Engineer: The surface this nanobody covers, on ribonuclease inhibitor-like isoform X2, includes a helix near the N terminus, a neighbouring strand and adjoining loops.

The target is: MCKLTVQCCESLCSALQSSNCVLRELDLSNNDLQDSGVKKLSDGLKIQHCKLDTLRLSGCMVTEEGCGFLSSALTSNPSHLRELDLSYNHPGDSGVKLLSEQLEDPNYTLDKLNLDHGGHTRITAGPRKCSL

The starting nanobody is: QVQLQESGGGLVQAGGSLRLSCAASGSFIRIIGMGWYRQAPGKQRELVAAIFGGGGTDYANSVKGRFTISRDNAANTVYLQMNSLKPEDTAVYYCNVAFLDLSYRLQEYWGQGTQVTVSS

The predicted pose of the binder on its target:
């Protein structure tokens, strides 16, 4: 339906980095972030001040490349994110492997990972998407 | 719930100027972006201009150099200065806001629309 602009993703990134504490959850489900949007978001997630514990990206057109950006952000900031929802995306074998290894590694706080309904075809479900 | 208060618009001769405003109010965690789309009769709704929380802007190619979007963060209000108006700019202009609601979900809301008519 609509694709989030780079500027929208940068604004979300800035919200994650601002003085703290207000955002512990973020639900971007059913917005077409794609891997480029995830890259921008990941720049915010990797900052040590980011204390986000729940990130929902269900149905966001994320592929293994985007999973790589998320995995790298977790490596840089391993102590806050607890739940990651990537259902209805396209993580591929490499995306599944990277994130599953972090889920099982006790050095990370990640303890809930949803990769269900991953595939190579876009899956569209859920509520209205943002136009900006 | 979010509400939008739109103002400005009207009838103007080609070459003239108008200024639209859109003020967001209500219950939300944060405004992520605000802007305008427009729809002329028989045409699809298209982005005109948007401004985002970090200050970034986006413009349709057809309005670059003529339209300027700006923001008053204290009032959650955006303005669209429309200069050098052409008959092709005639449309209903819809304010749109993207925001994080109280459940941390990214949502949008559309204004009722403002008619802009540019006579030749």
């Amino acid at each position: 339906m609509c694709k989030l602009t780079v500027q929208c993703c940068e604004s979300l990134c800035s919200a994650l980095q601002s003085s703290n504490c207000v955002l512990r959850e973020l639900d971007l489900s059913n917005n077409d972030l794609q891997d480029s949007g995830v890259k921008k978001l990941s720049d915010g997630l990797k900052i040590q001040h980011c204390k986000l514990d729940t990130l929902r990206l269900s149905g966001c057109m994320v592929t293994e490349e985007g999973c790589g950006f998320l995995s790298s952000a977790l490596t840089s900031n391993p102590s806050h994110l607890r739940e990651l929802d990537l259902s209805y995306n396209h993580p591929g074998d490499s995306g599944v492997k990277l994130l599953s290894e972090q889920l099982e590694d006790p050095n990370y706080t990640l303890d809930k990972l949803n990769l269900d309904h991953g595939g190579h075809t876009r899956i569209t479900a859920g509520p209205r998407k943002c136009s900006l | 719930q979010v509400q939008l208060q739109e103002s400005g618009g009207g009838l103007v001769q080609a070459g003239g100027s108008l200024r639209l405003s859109c003020a967001a109010s209500g219950s939300f965690i944060r405004i992520i972006g605000m802007g305008w789309y427009r729809q002329a009769p028989g045409k699809q709704r298209e982005l005109v201009a948007a401004i985002f929380g970090g200050g970034g802007t986006d413009y349709a190619n057809s309005v670059k150099g003529r339209f300027t979007i700006s923001r008053d963060n204290a009032a959650n209000t955006v303005y669209l200065q429309m200069n050098s108006l052409k008959p092709e700019d005639t449309a209903v202009y819809y304010c749109n806001v993207a925001f994080l609601d109280l459940s941390y979900r990214l949502q949008e809301y559309w204004g009722q629309g403002t008619q802009v008519t540019v006579s030749s």

How do they meet?

Analyst: The structures and outcomes here are all computed, so experiments could tell a different story. Numbering each chain sequentially, CDR1 and CDR2 cover the target helix around Q7, C8 and S11, while CDR3 pairs with the strand at D27. The target's tail, C130 to L132, lies against the framework and CDR loops.

Engineer: What happens with Q to R at binder position 107 and E to R at 108? In CDR3, Q107 grazes target C130, while E108 rests on it and hydrogen-bonds to S131.

Analyst: The mutant ranks far worse, with no reliable pose. Losing the glutamate's bonds or adding positive charge may be responsible.

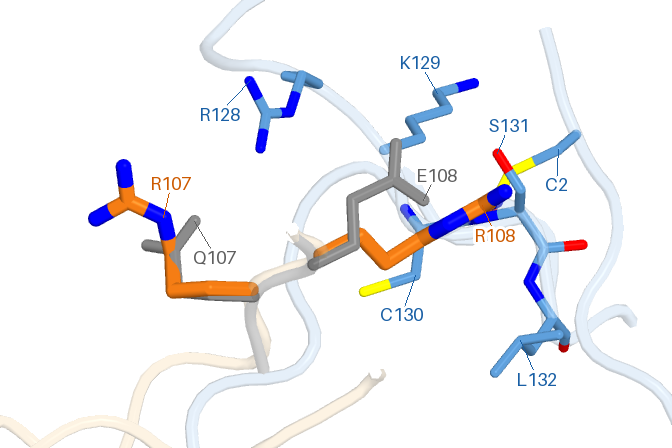
Arginines 107 and 108 overlaid on the parent near target C130 and S131, with old side chains gray, new ones orange and target residues blue. Each close-up shows one of several predicted models, with close polar atoms joined by dashes; the text goes by what most predictions agree on, which may be fewer bonds.

Engineer: Take G to R at 35, V to I at 97, Y to I at 104 and Y to N at 109. G35 and V97 brush target L132, Y104 lies on L23 and E25 and pairs with D27's backbone, and Y109 has no lasting contact.

Analyst: Together they are predicted to be very damaging, leaving the contacts uncertain. Crowding by arginine and loss of the ring at 104 are both plausible causes.

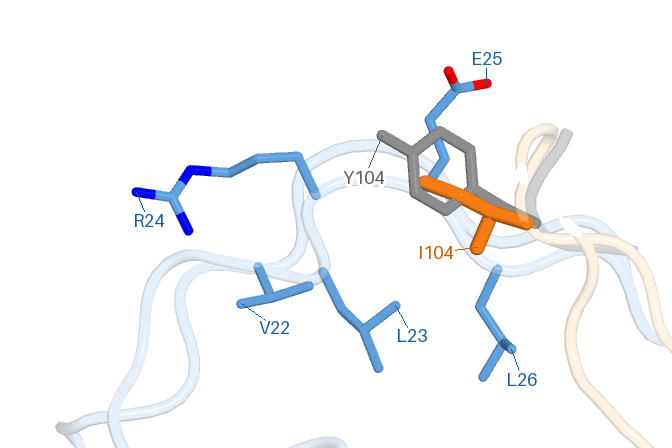
Y to I at 104, overlaid on the parent beside target L23 and E25.

Engineer: And F to Y at 52 with E to R at 108? CDR2's F52 sits against target Q7, C8 and L132, and E108 bonds to S131.

Analyst: This ranks far below the parent, without a dependable placement. A buried hydroxyl could be costly, but so could the charge reversal.

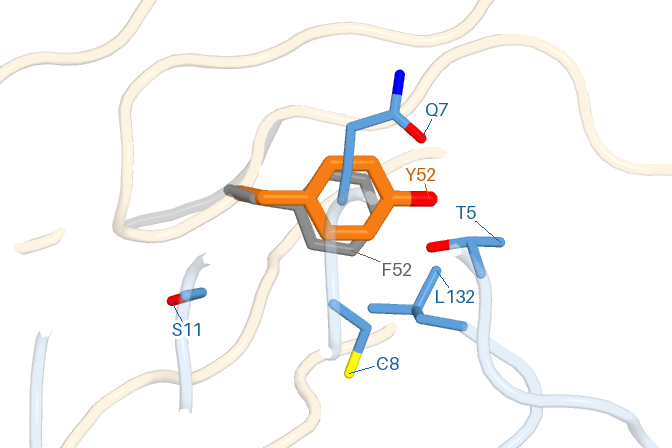
F to Y at 52, overlaid on the parent near target Q7, C8 and L132.

Engineer: What about G to Y at 33 and R to L at 105? CDR1's G33 skims target L132, and CDR3's R105 leans on D27.

Analyst: It ranks much worse, and its pose is unresolved. Tyrosine may not fit, and leucine gives up a positive charge beside an acidic residue.

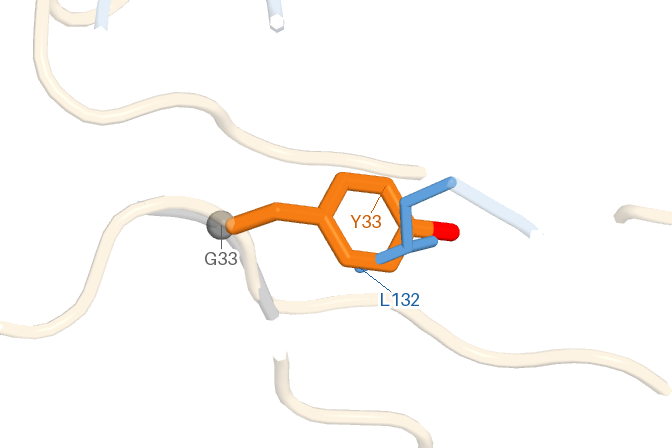
G to Y at 33, overlaid on the parent beside target L132.

Engineer: How does D to E at 58 fare? This CDR2 aspartate only just reaches target T5.

Analyst: It ranks better and becomes the parent. E58 hydrogen-bonds to target Q7, perhaps thanks to its longer reach. The pose also shifts: framework Y37 gains contacts with target M1 and C2, while binder T57, L106 and E108 lose theirs with Q7, L4 and C130, respectively. The new bond may therefore be only part of the explanation.

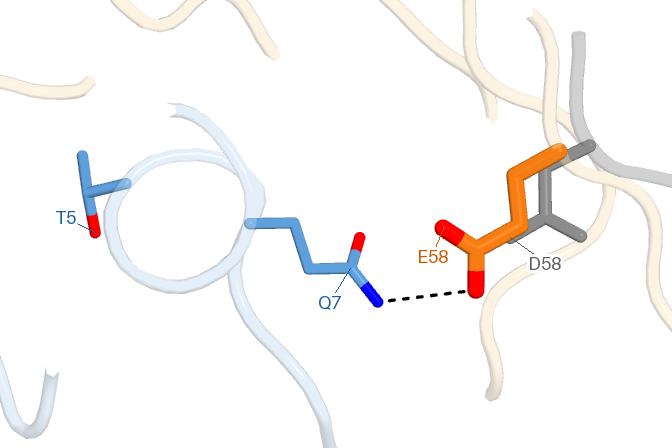
D to E at 58, with target T5 and Q7.

Engineer: Consider I to M at 32, E back to D at 58, Y to D at 59 and L to I at 100. I32 touches target C8 and L12 and bonds to S11 through its backbone. E58 bonds to Q7, Y59 has no steady partner, and L100 touches L23 and L26.

Analyst: The set is predicted to be advantageous, and all four carry forward. M32 keeps those contacts and adds packing against target S11, I100 retains only L26, D58 loses the Q7 bond, and D59 stays unengaged. Flexible methionine may fit the helix better, though its effect isn't isolated. The Q7 bond appears dispensable.

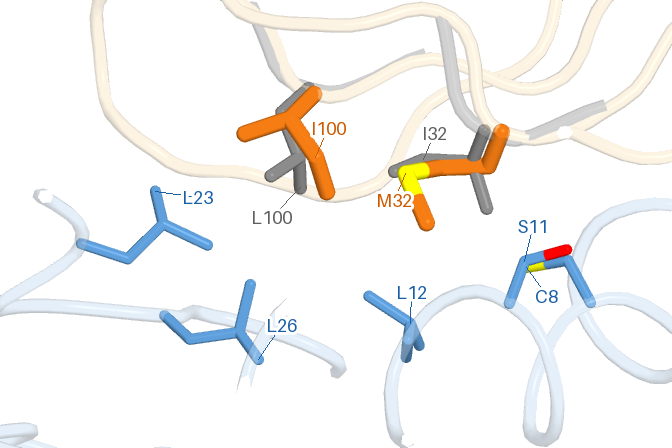
I to M at 32 and L to I at 100, with target C8, S11, L12 and L26.

Engineer: What of R to G at 30, G to F at 53, R to Q at 105 and L to D at 106? R30 touches target A15, G53's backbone bonds to S11, and R105 meets D27. L106 nestles against T5, C8 and L28 while pairing with D27's backbone.

Analyst: That mutant ranks far worse, with no trustworthy pose. Burying a charge at 106 is one likely cost.

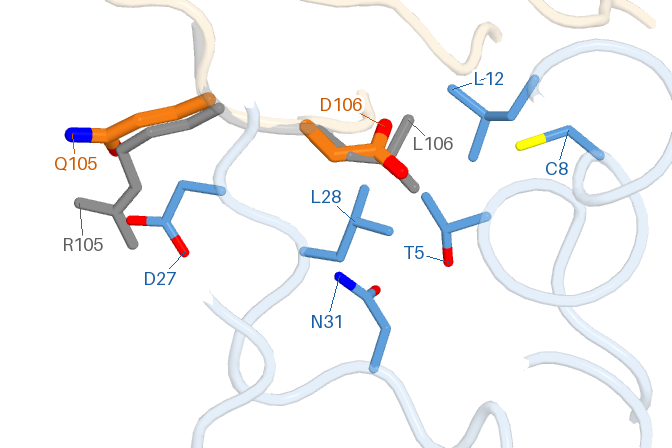
R to Q at 105 and L to D at 106, overlaid on the parent near target C8, D27 and L28.

Engineer: And A to L at 50 with I to F at 100? A50 grazes target L4, and I100 rests on L26.

Analyst: The pair is predicted to be severely damaging. Its contacts are uncertain, but either larger side chain could overfill the interface.

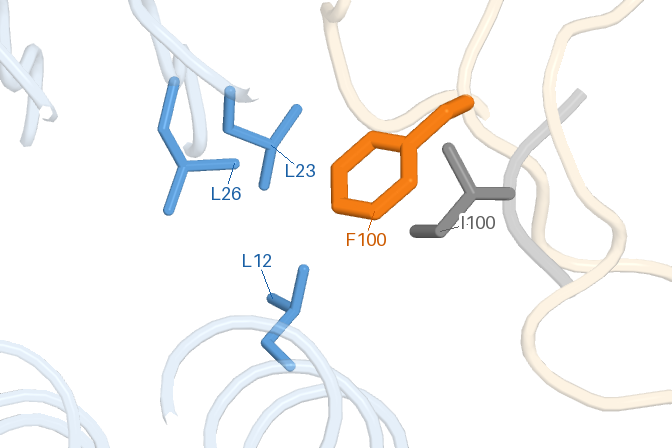
I to F at 100, with target L12, L23 and L26.

Engineer: How about G to D at 33 and Y to A at 104? G33 now skims target L4, and Y104 still covers L23 and E25 and pairs with D27.

Analyst: It ranks much worse and has no settled pose. Aspartate may sit poorly beside leucine, while alanine could cover little of the strand.

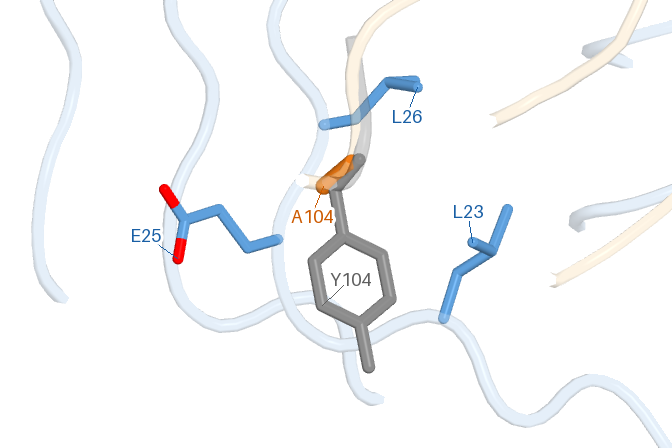
Y to A at 104, with target L23, E25 and L26.

Engineer: Take A to G at 50, F to Y at 52, D to W at 58 and R to S at 105. A50 brushes target L4, F52 contacts L4, Q7 and C8, D58 grazes Q7, and R105 touches D27.

Analyst: This falls far below the parent in rank. With no reliable pose, the contacts don't explain why.

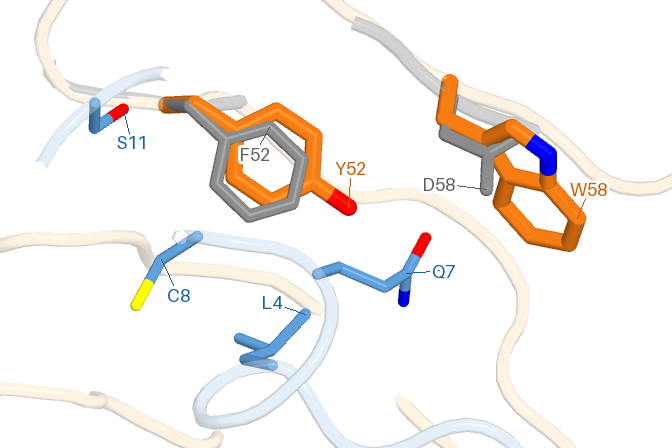
F to Y at 52 and D to W at 58, overlaid on the parent near target L4, Q7 and C8.

Engineer: What about G to S at 53 and G to A at 54? G53's backbone bonds to target S11, which G54 scarcely reaches.

Analyst: The mutant ranks better and is the new parent. S53 bonds to S11 through both backbone and side chain, while A54 adds a backbone bond and packing there. Binder M32 loses its bond to S11. These small side chains probably enclose that serine more fully, though neither can be credited alone.

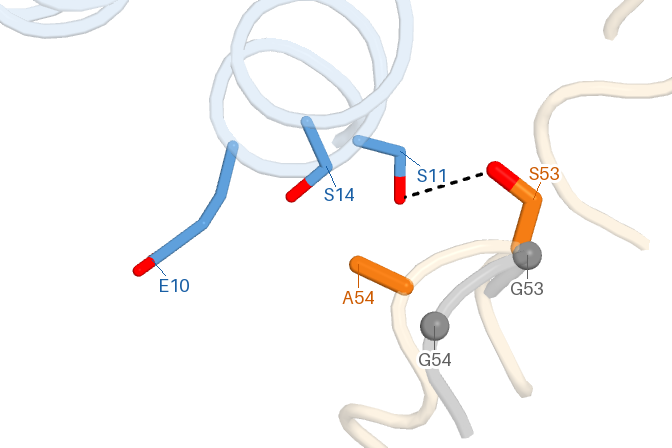
G to S at 53 and G to A at 54, with target E10, S11 and S14.

Engineer: And G to E at 33 with D to L at 58? G33 lightly touches target L4, as D58 does Q7.

Analyst: They are predicted to be highly damaging, with no clear placement. Position 33 may lack room for a side chain, although leucine could contribute.

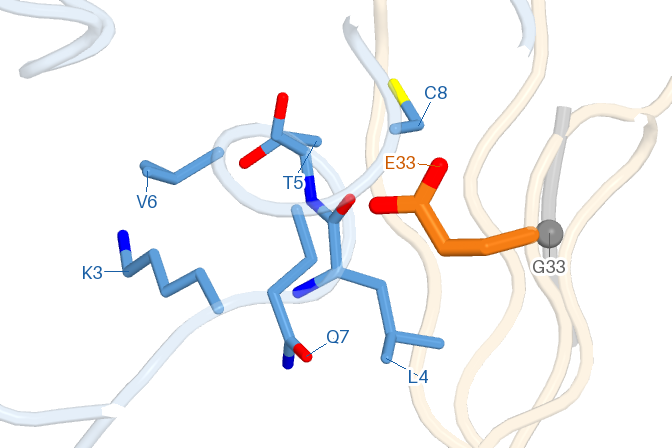
G to E at 33, overlaid on the parent near target L4, T5 and Q7.

Engineer: Consider F to Y at 52, D back to Y at 59, Q to T at 107 and E to R at 108. F52 meets target L4, Q7 and C8, D59 has no regular partner, Q107 grazes T5, and E108 now forms a salt bridge with K3.

Analyst: It ranks far worse, and the pose is uncertain. Arginine could repel target K3, and the hydroxyl at 52 remains suspect.

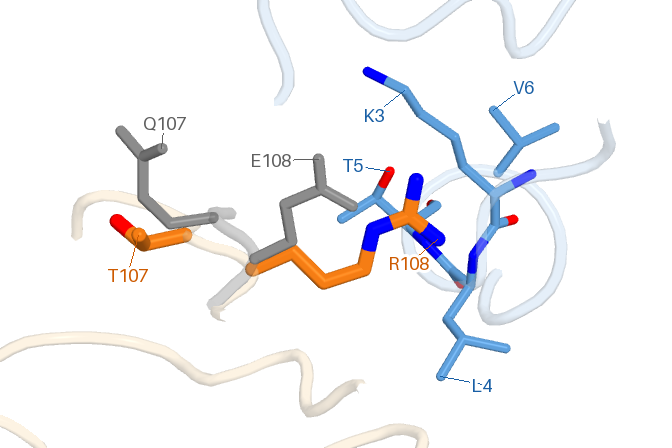
Q to T at 107 and E to R at 108, overlaid on the parent near target K3 and T5.

Engineer: What does L to T at 106 do alone? The leucine contacts target T5, C8 and L28 and pairs with D27.

Analyst: This one replacement ranks much worse, leaving no dependable pose. Threonine could make the same backbone bonds, so lost hydrophobic packing is the likelier cause. That also fits the earlier aspartate mutant.

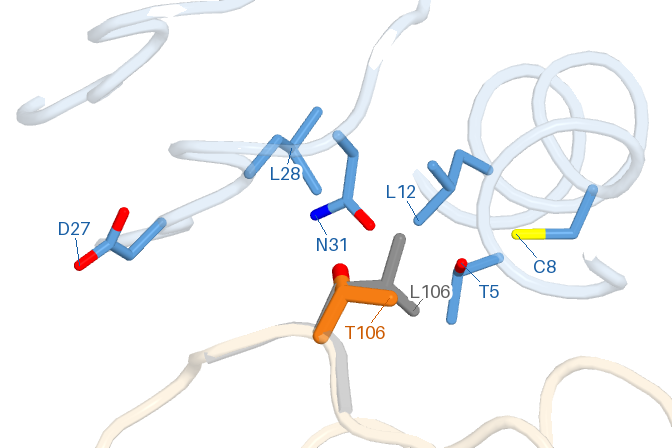
L to T at 106, overlaid on the parent near target T5, C8 and L28.

Engineer: And G to E at 35? That glycine just brushes target L4.

Analyst: It is predicted to be very damaging on its own. The contacts are unresolved, but glycine probably leaves space for the target's leucine. The mutant with arginine here also ranks far worse, consistent with a site unsuited to long, charged side chains.

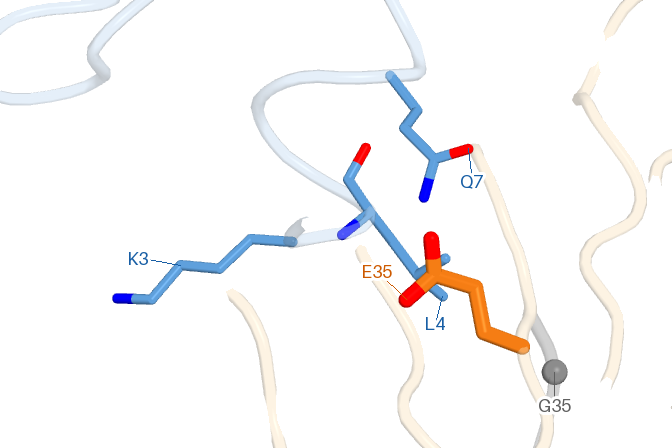
G to E at 35, overlaid on the parent near target K3, L4 and Q7.

Engineer: How about G to T at 33 with A back to G at 54? G33 skims target L4, while A54 lies against S11 and bonds to it.

Analyst: The pair ranks far below the parent, without a reliable pose. Earlier parents manage with G54, which suggests crowding at 33, though losing alanine may add to the cost.

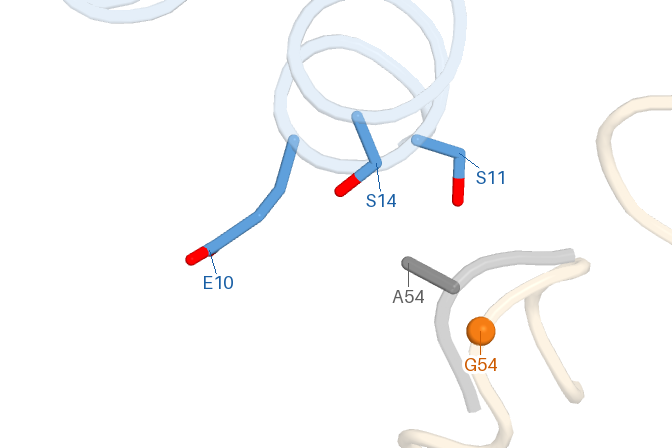
A to G at 54, overlaid on the parent near target E10, S11 and S14.

Engineer: Which design ranks best overall?

Analyst: The one carrying M32, S53, A54, D59 and I100, with position 58 back at aspartate. It ranks far better than the start, and its interface is confidently predicted.

Its sequence is: QVQLQESGGGLVQAGGSLRLSCAASGSFIRIMGMGWYRQAPGKQRELVAAIFSAGGTDDANSVKGRFTISRDNAANTVYLQMNSLKPEDTAVYYCNVAFIDLSYRLQEYWGQGTQVTVSS

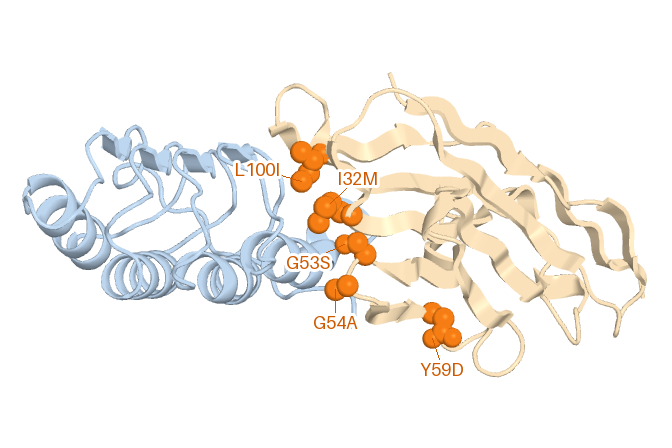
The whole final complex, with the target pale blue, the binder pale orange and side chains that differ from the start as orange spheres.

Engineer: What does this target want from a binder?

Analyst: On the helix, the predictions favor hydrophobic binder residues M32 and F52 against target C8, with small, hydrogen-bonding S53 and A54 around S11. Along the strand, they favor binder Y104 and L106 pairing with D27's backbone while supplying an aromatic ring and nonpolar bulk, and an aliphatic residue at 100 against L26. At the target's N terminus, binder Y37, R45 and W110 cover M1, binder Y37, N96 and A98 surround L4, and acidic E108 meets K3.

The clearest things to avoid are a smaller polar residue at binder position 106 and a long, charged one at 35. The predictions also favor keeping G33, F52, Y104, R105 and E108, although that evidence comes only from combined replacements.